# Shaping an antibody interface against a Campylobacter winged helix protein

The target, a winged helix-turn-helix domain-containing protein from Campylobacter: MLKSPIEVAKEVLERKKEALNPNKMYHIANEMGLTKELNLNGKTPWSSFAAMIYMDIKKIQIAFLK

The starting antibody Fv: VH: QVQLQESGPGLVKPSETLSLTCTVSGGSISNGNYFWGWIRQPPGKGLEWIGSIYHTGSTKYNPSLKSRVTISVDTSKNQFSLKMNSMTAADTAVYYCAREPILVVGPGRVILLGMIDYWGQGTLVTVSS VL: QSALTQPPSVSGAPGQRVAISCTGSSAFNEEQMIAHWYQQLPRTAPKLLIYGDSIRSSGVPDRFSGSQSGTSASLVITGLQPEDEADYFCQSLDDDEDQPVFGTGTKVTVL

In silico complex, binder last:
């Protein structure tokens, strides 16, 4: 099953346990072999990863306030 | 709608300490989805980040200012504050408080978004004898 | 050392297109800068205009657009209007400590 950028971010942060920006997060996820689960096939997949996080900020924040 | 309002003296004598307070309304400073920051702008010049604080008291500071800056938070008053020691004429600026959204995905696990979504209106601080 | 350089000023007539570059120092390798943009109207506080390189903040007209390529970001204003006369700042996080770094600022003048 494909994973969302947030799901991949959670896995990275389970191991790195720090605050990370989306670009650093993508590159760490790539080193961990997690980026294949994102199905990002463009020239700049790190930009697509970051964009998806920023586009969904309001939806993500509402989910955390439950 | 969240609003940020700076308050404090507009005139500070050289070598004295600046003390500013930011009052947050329309939202809670204890909301863990935000850092709370201070930014300054000398007249006619660019923006300089001073530092930020999380509601638990954890801080980060601009290394060039760190030795003379303290940021604190009072969640019971919904306020955070800036103190800057040893003021000089070079510190004359408009001082802004700011809200910095983050994404918290677990204890100590944060995605840094890096932008400022709300600014106070700013308060001019002049350093003069 | 992280630095974000912008042209000091750009100008255009109403209806024209202007572009503002935001260039990271040589310490920014690869295409990994995430840029945010702020509009500062005269005698007012900055306002978030664009975040995450290209996402417009609420209420921002679509004649404002942002993009990023390499260590450089760009803000484009099409259909320039008199109310667009302002200072524009890019901003990112530095590579080392993820601390806010603002660009040098650009004054847009509408002729």
């Amino acid at each position: 099953m494909l994973k969302s950028p947030i799901e991949v971010a959670k896995e990275v942060l389970e191991r790195k346990k720090e605050a990370l920006n989306p670009n650093k997060m993508y590159h760490i996820a790539n080193e961990m072999g997690l980026t294949k689960e994102l199905n990002l096939n463009g020239k700049t997949p790190w930009s697509s990863f970051a964009a998806m996080i920023y586009m969904d900020i309001k939806k993500i924040q509402i989910a955390f306030l439950k | 709608q969240v609003q940020l309002q700076e308050s404090g003296p507009g005139l500070v004598k050289p070598s004295e300490t600046l003390s500013l307070t930011c009052t947050v309304s329309g939202g809670s400073i204890s909301n863990g989805n935000y850092f709370w920051g201070w930014i300054r702008q000398p007249p006619g010049k660019g923006l300089e980040w001073i530092g930020s604080i999380y509601h638990t008291g954890s801080t980060k500071y601009n290394p060039s200012l760190k030795s003379r800056v303290t940021i604190s938070v009072d969640t019971s008053k919904n306020q955070f504050s800036l103190k800057m020691n040893s003021m000089t004429a070079a510190d004359t600026a408009v001082y802004y408080c700011a809200r910095e959204p983050i994404l918290v995905v677990g204890p100590g696990r944060v995605i840094l978004l890096g932008m400022i979504d709300y600014w106070g209106q700013g308060t001019l601080v002049t350093v003069s004898s | 050392q992280s630095a974000l350089t912008q042209p000091p000023s750009v100008s255009g007539a109403p209806g024209q297109r202007v572009a503002i570059s935001c260039t990271g120092s040589s310490a920014f390798n690869e295409e990994q800068m995430i840029a945010h943009w702020y509009q500062q109207l005269p005698r007012t506080a900055p306002k978030l205009l664009i975040y995450g390189d290209s996402i417009r903040s609420s209420g921002v007209p679509d004649r404002f657009s942002g993009s990023q390529s390499g260590t450089s970001a760009s803000l484009v204003i099409t259909g320039l209007q008199p109310e667009d006369e302002a200072d524009y700042f890019c901003q990112s996080l530095d590579d080392d400590e993820d601390q806010p770094v603002f660009g040098t600022g650009t004054k847009v003048t509408v002729l």

Numbering runs sequentially along each chain. Binder residues are marked heavy or light, and unmarked residues belong to the target. Every structure and every effect on binding here is a computational prediction, not a measurement.

The site combines helical surfaces with a loop around Leu20. Heavy CDR3 pairs with that loop's backbone and reaches the helix carrying Lys10, Leu13 and Glu14. The light chain meets Asn23 and Lys24, and both chains surround Tyr54. Each variant is built on, and compared with, the template: the best design so far.

## Heavy CDR3 and the Lys24 edge

What is the likely effect of heavy L112N with heavy L113Y?

Result: A predicted loss in binding, so the template stays. Heavy Asn112 keeps the backbone hydrogen bond to Leu20 but loses leucine's packing against Ala19, Leu20 and Asn21. Heavy Tyr113 preserves the contacts with Tyr54 and Ile57. The lost packing is a plausible cause, although neither replacement is isolated.

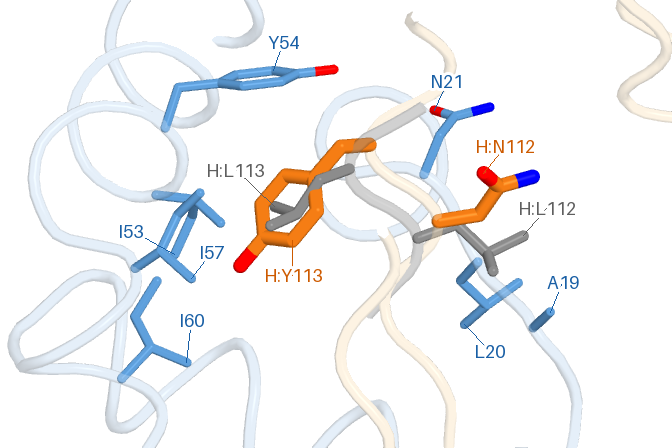
Heavy L112N and L113Y near Leu20, Tyr54 and Ile57, with old side chains gray, new ones orange and target residues blue. In every panel, a dashed line is a polar contact in that particular model; only those that persist from model to model count as bonds in the text.

Does heavy M115I reduce binding to the target?

Result: No, predicted binding holds. Methionine and isoleucine both rest against Tyr54, suggesting that either hydrophobic shape serves. The template keeps methionine.

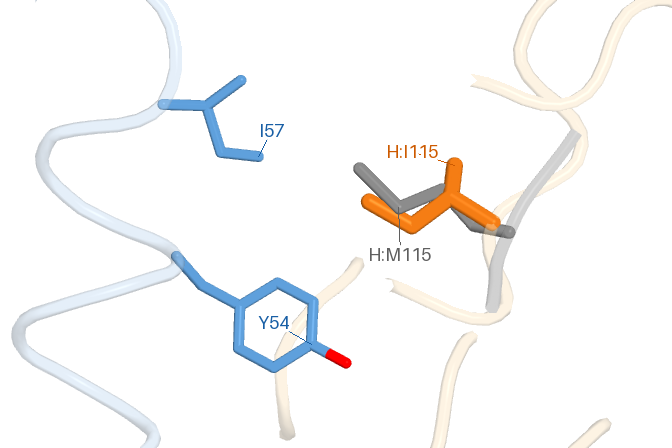
Heavy M115I beside Tyr54 and Ile57.

Heavy Y34F with light D95R: keep or toss?

Result: Toss; modelled binding worsens. Heavy position 34 has no steady target contact either way, and light position 95 retains its backbone hydrogen bond to Lys24. Turning a negative charge positive near that lysine may be unfavorable, but the contacts do not settle the cause.

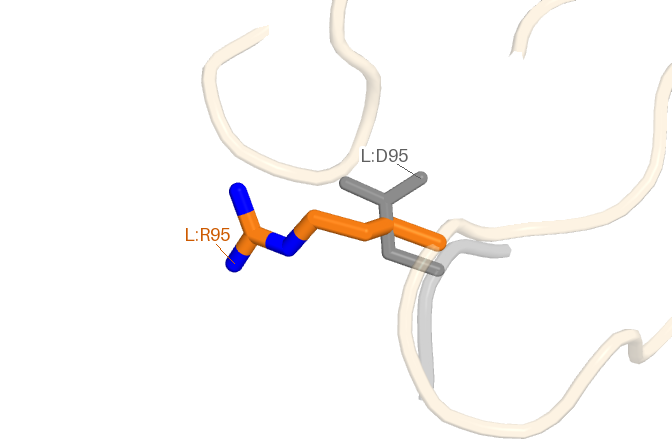
Light D95R, with no target residue close enough to draw.

## Around Tyr54 and the Leu20 loop

Evaluate the effect of light I34E with light L93F on affinity.

Result: Predicted affinity falls sharply. In the template, light Ile34 lies against Pro22, Asn23 and Tyr54, while light Leu93 grazes Asn21. The variant cannot be placed reliably, so a partly buried carboxylate or a crowded phenyl ring is only a possible explanation.

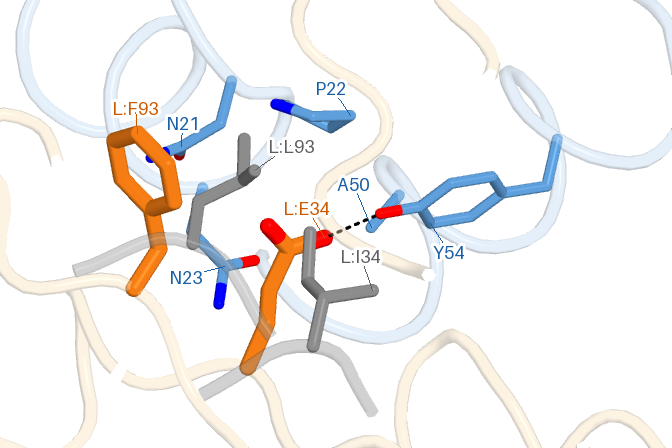
Light I34E and L93F near Asn21, Pro22, Asn23 and Tyr54.

Which direction does binding move with light G52D?

Result: Steeply downward in the prediction, with no dependable bound structure. Light Gly52 only brushes Tyr54. Since glycine has no side chain, this spot may lack room for aspartate or tolerate its charge poorly.

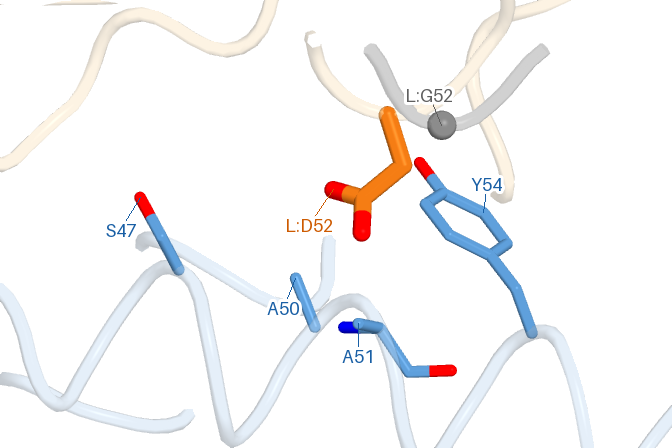
Light G52D near Ser47, Ala50, Ala51 and Tyr54.

Do heavy I111Y and heavy L112Y leave binding unchanged?

Result: No, computed binding drops greatly, and no convincing complex emerges. The template's heavy Ile111 nestles against Ala9, Pro22 and Met25, while heavy Leu112 follows the target loop. Two bulky aromatic rings may not fit where these aliphatic side chains do.

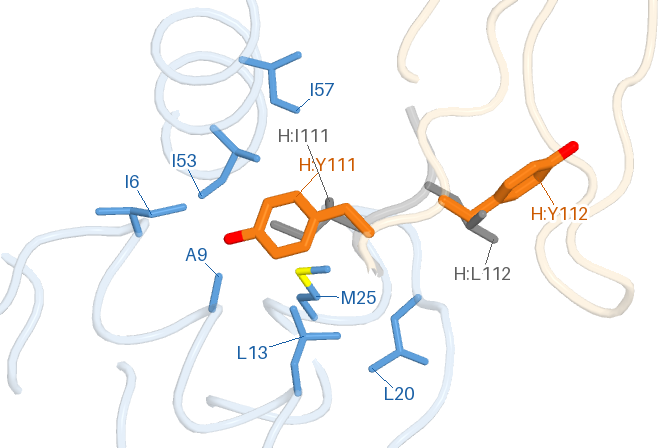
Heavy I111Y and L112Y near Ala9, Leu13, Leu20 and Met25.

What is the likely effect of heavy L112F with light I34V?

Result: A loss in binding is predicted. Heavy Phe112 keeps Ala19 and the backbone bond but no longer packs against Leu20 or Asn21. The shorter light Val34 loses Pro22. Either loss could contribute.

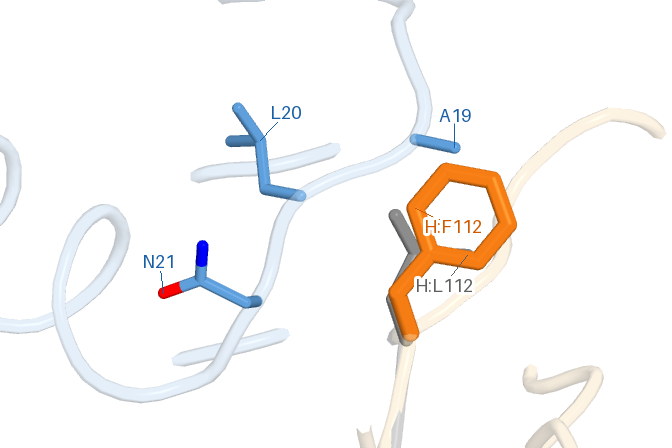
Heavy L112F beside Ala19, Leu20 and Asn21.

Does light Y51L reduce binding?

Result: No, binding is expected to hold. Leucine at this framework position meets Tyr54 as tyrosine does, so an aromatic ring seems unnecessary. The starting design remains the template.

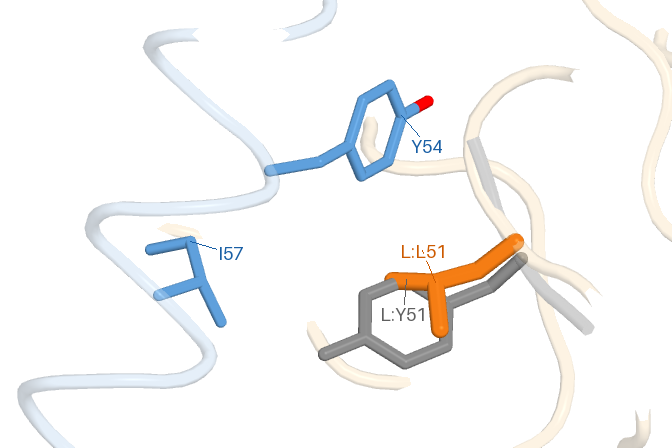
Light Y51L beside Tyr54 and Ile57.

## The helical faces and light CDR1

Heavy V105L with light Q32S: keep or toss?

Result: Keep; predicted binding improves, and this becomes the template. Heavy Leu105 adds Ala9 and Leu13 to valine's contact with Lys10, as suits a longer hydrophobic side chain. Light Ser32 trades Asn23 for Lys24, and new backbone hydrogen bonds elsewhere reach Glu18, Asn23 and His27. Neither replacement can take sole credit.

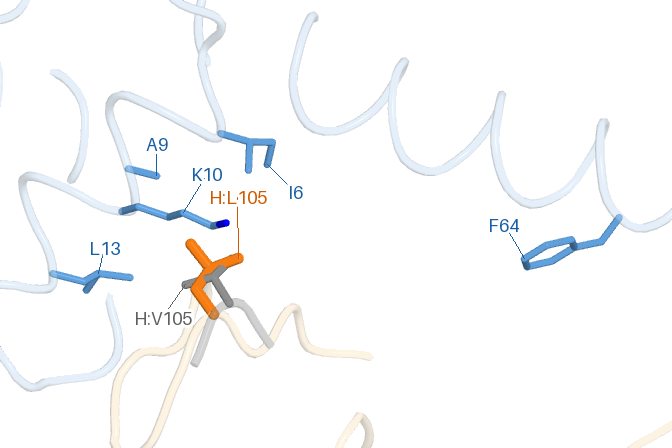
Heavy V105L near Ala9, Lys10 and Leu13.

Evaluate the effect of heavy L105R on affinity.

Result: Computed affinity decreases. Arginine retains Leu13 but loses Ala9 and Lys10. A positive charge probably suits this largely nonpolar patch beside a lysine poorly, and leucine stays.

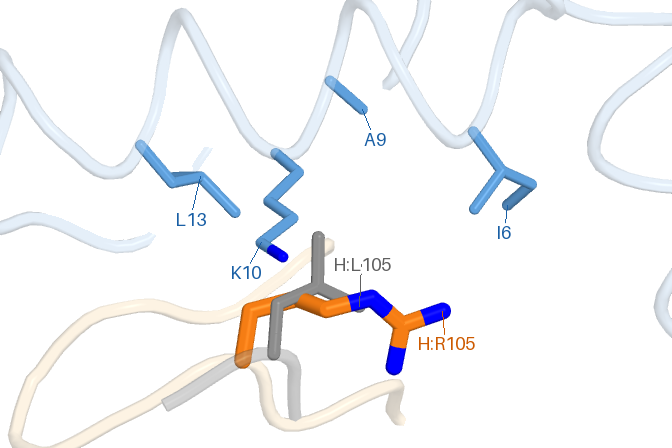
Heavy L105R near Ile6, Ala9, Lys10 and Leu13.

Which direction does binding move with heavy V104S?

Result: Upward, by prediction, and serine joins the template. Valine has no steady contact, and serine merely skims Phe64 and Leu65. However, heavy Leu103 and heavy Ile111 now reach Phe64, and heavy Asn33 reaches Gln61, while some other contacts lapse. The benefit may be indirect, with a small polar residue letting the loop settle differently.

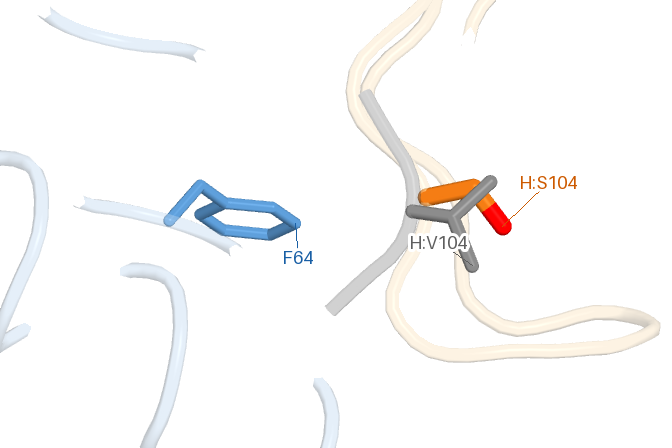
Heavy V104S near Phe64.

Do heavy V110I and light I34R leave binding unchanged?

Result: No, modelled binding goes up, and both are carried forward. Heavy Ile110 keeps Ala19 and the backbone bond to Leu20, losing one to Glu18. Light Arg34 gives up Asn21 and Pro22, retains Asn23 and Tyr54, and hydrogen-bonds to Ser47. Arginine's long stem can pack while its tip bonds, which may help, though its share is not isolated.

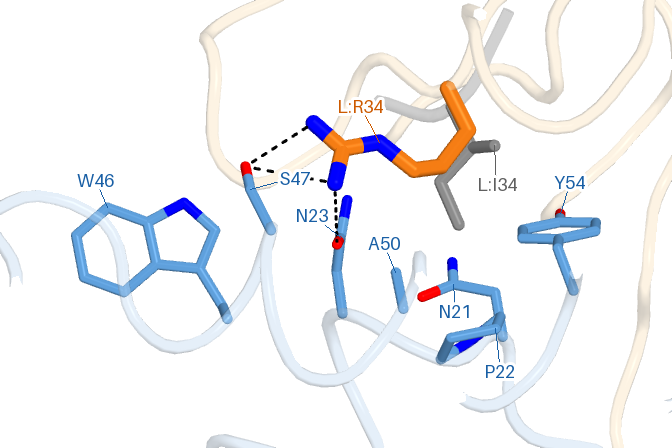
Light I34R near Asn23, Ser47 and Tyr54.

## Along heavy CDR3 and beside Tyr54

What is the likely effect of heavy K60Y with heavy R109L?

Result: No real change is expected, so the template stays. Heavy position 60 makes no lasting contact in either form. Heavy Leu109 loses Lys17 and the salt bridge to Glu14 but lies against Lys10, Leu13 and Glu14. Nonpolar packing may compensate for the charge pair.

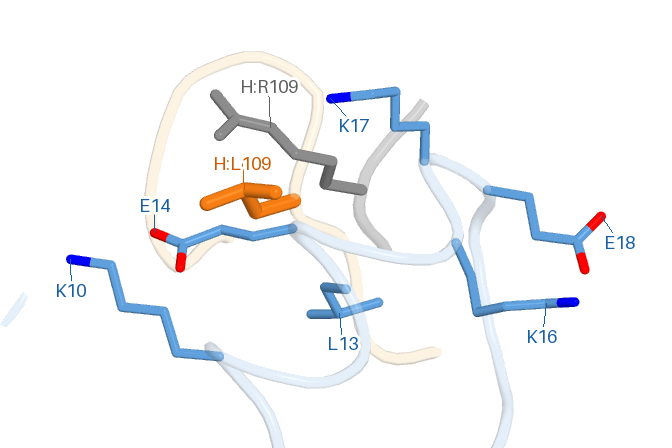
Heavy R109L near Lys10, Leu13, Glu14 and Lys17.

Do heavy I111T and light R34K reduce binding?

Result: Yes, they are predicted to reduce it. The smaller, polar heavy Thr111 keeps Pro22 and Met25 but loses Leu13 and Phe64. Light Lys34 still bonds to Ser47, exchanging Asn23 for Ala50. Poorer hydrophobic filling is plausible, but either replacement could be responsible.

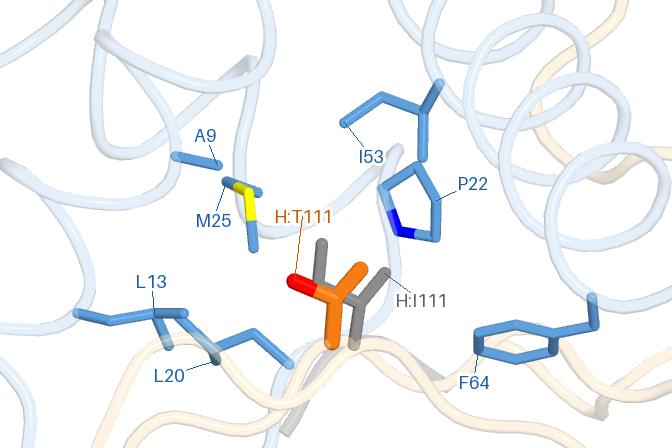
Heavy I111T among Leu13, Pro22, Met25 and Phe64.

Heavy L112F with light L93V: keep or toss?

Result: Toss; computed binding is far worse. Heavy Phe112 again sheds packing against Leu20 and Asn21, and light Val93 loses a glancing contact with Asn21. Both chains may need a close fit here, although these modest changes do not fully explain so large a drop.

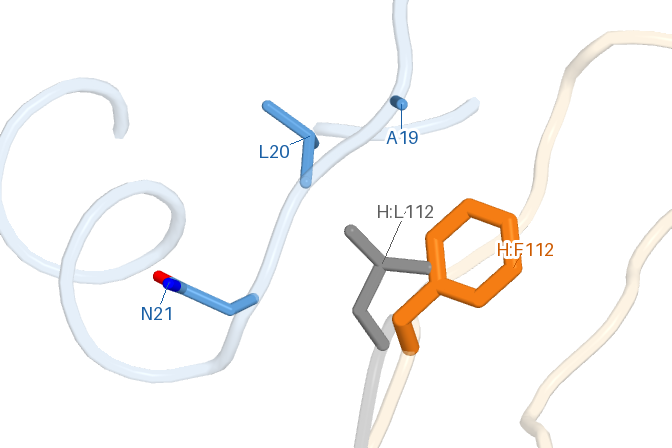
Heavy L112F near Ala19, Leu20 and Asn21.

Evaluate the effect of heavy L103I with heavy R109L on affinity.

Result: Predicted affinity increases, and both enter the template. Heavy Ile103 keeps Ile57 and Ile60 but releases Gln61 and Phe64, while heavy Ile102 gains a backbone hydrogen bond to Gln61. Heavy Leu109 again trades its salt bridge for contact with Lys10, and heavy Leu105 shifts toward Ile6. Heavy R109L changes little when paired with heavy K60Y, which hints that heavy L103I, or this combination, matters.

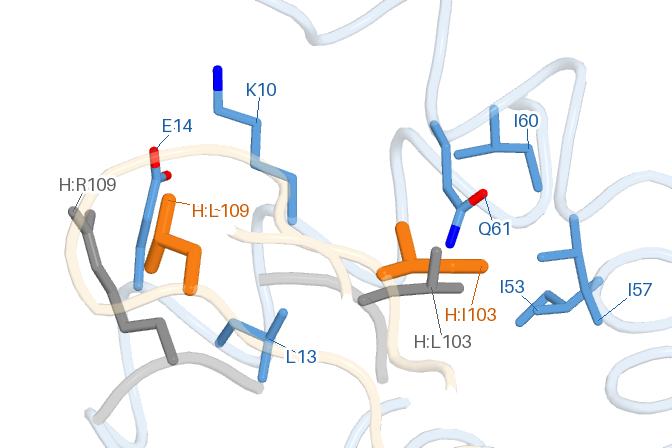
Heavy L103I and R109L near Lys10, Leu13, Glu14, Ile57 and Ile60.

Which direction does binding move with light G52D on this template?

Result: Far downward, as modelled, so glycine stays. Aspartate, like glycine, scarcely meets Tyr54, yet heavy-chain contacts with Ile60 and Gln61 disappear. Accommodating it may shift the whole binder.

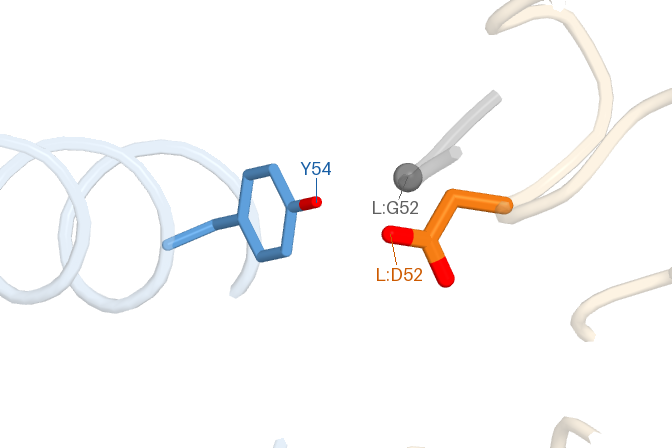
Light G52D beside Tyr54.

## The assembled interface

The best design carries heavy L103I, V104S, V105L, R109L and V110I, with light Q32S and I34R. It is predicted to bind far better than the start, through a confidently modelled interface.

Its sequence: VH: QVQLQESGPGLVKPSETLSLTCTVSGGSISNGNYFWGWIRQPPGKGLEWIGSIYHTGSTKYNPSLKSRVTISVDTSKNQFSLKMNSMTAADTAVYYCAREPIISLGPGLIILLGMIDYWGQGTLVTVSS VL: QSALTQPPSVSGAPGQRVAISCTGSSAFNEESMRAHWYQQLPRTAPKLLIYGDSIRSSGVPDRFSGSQSGTSASLVITGLQPEDEADYFCQSLDDDEDQPVFGTGTKVTVL

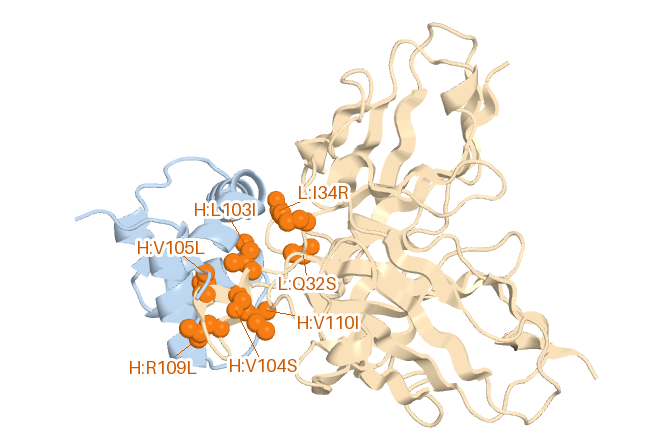
The final complex, with the target pale blue, the binder pale orange and side chains that differ from the start as orange spheres.

The predictions favor a largely aliphatic heavy CDR3. Heavy Ile103 meets Ile57 and Ile60, heavy Leu105 and heavy Leu109 cover the Lys10 helix, and heavy Ile111 sits against Pro22 and Met25. Heavy Ile110 and heavy Leu112 pair with the backbone of Leu20, while small, polar heavy Ser104 appears to help indirectly.

Around Tyr54, they accept more than one hydrophobic shape at heavy 115 and light 51 but strongly prefer glycine to aspartate at light 52. The favored design adds polar anchors: light Arg34 bonds to Asn23 and Ser47, and light Asp95 and light Asp98 engage Lys24.

Besides aspartate at light 52, the predictions argue directly against arginine at heavy 105. With less certainty, because the replacements come in pairs, they also disfavor aromatic or small polar side chains at heavy 111 and 112, glutamate at light 34, and arginine at light 95.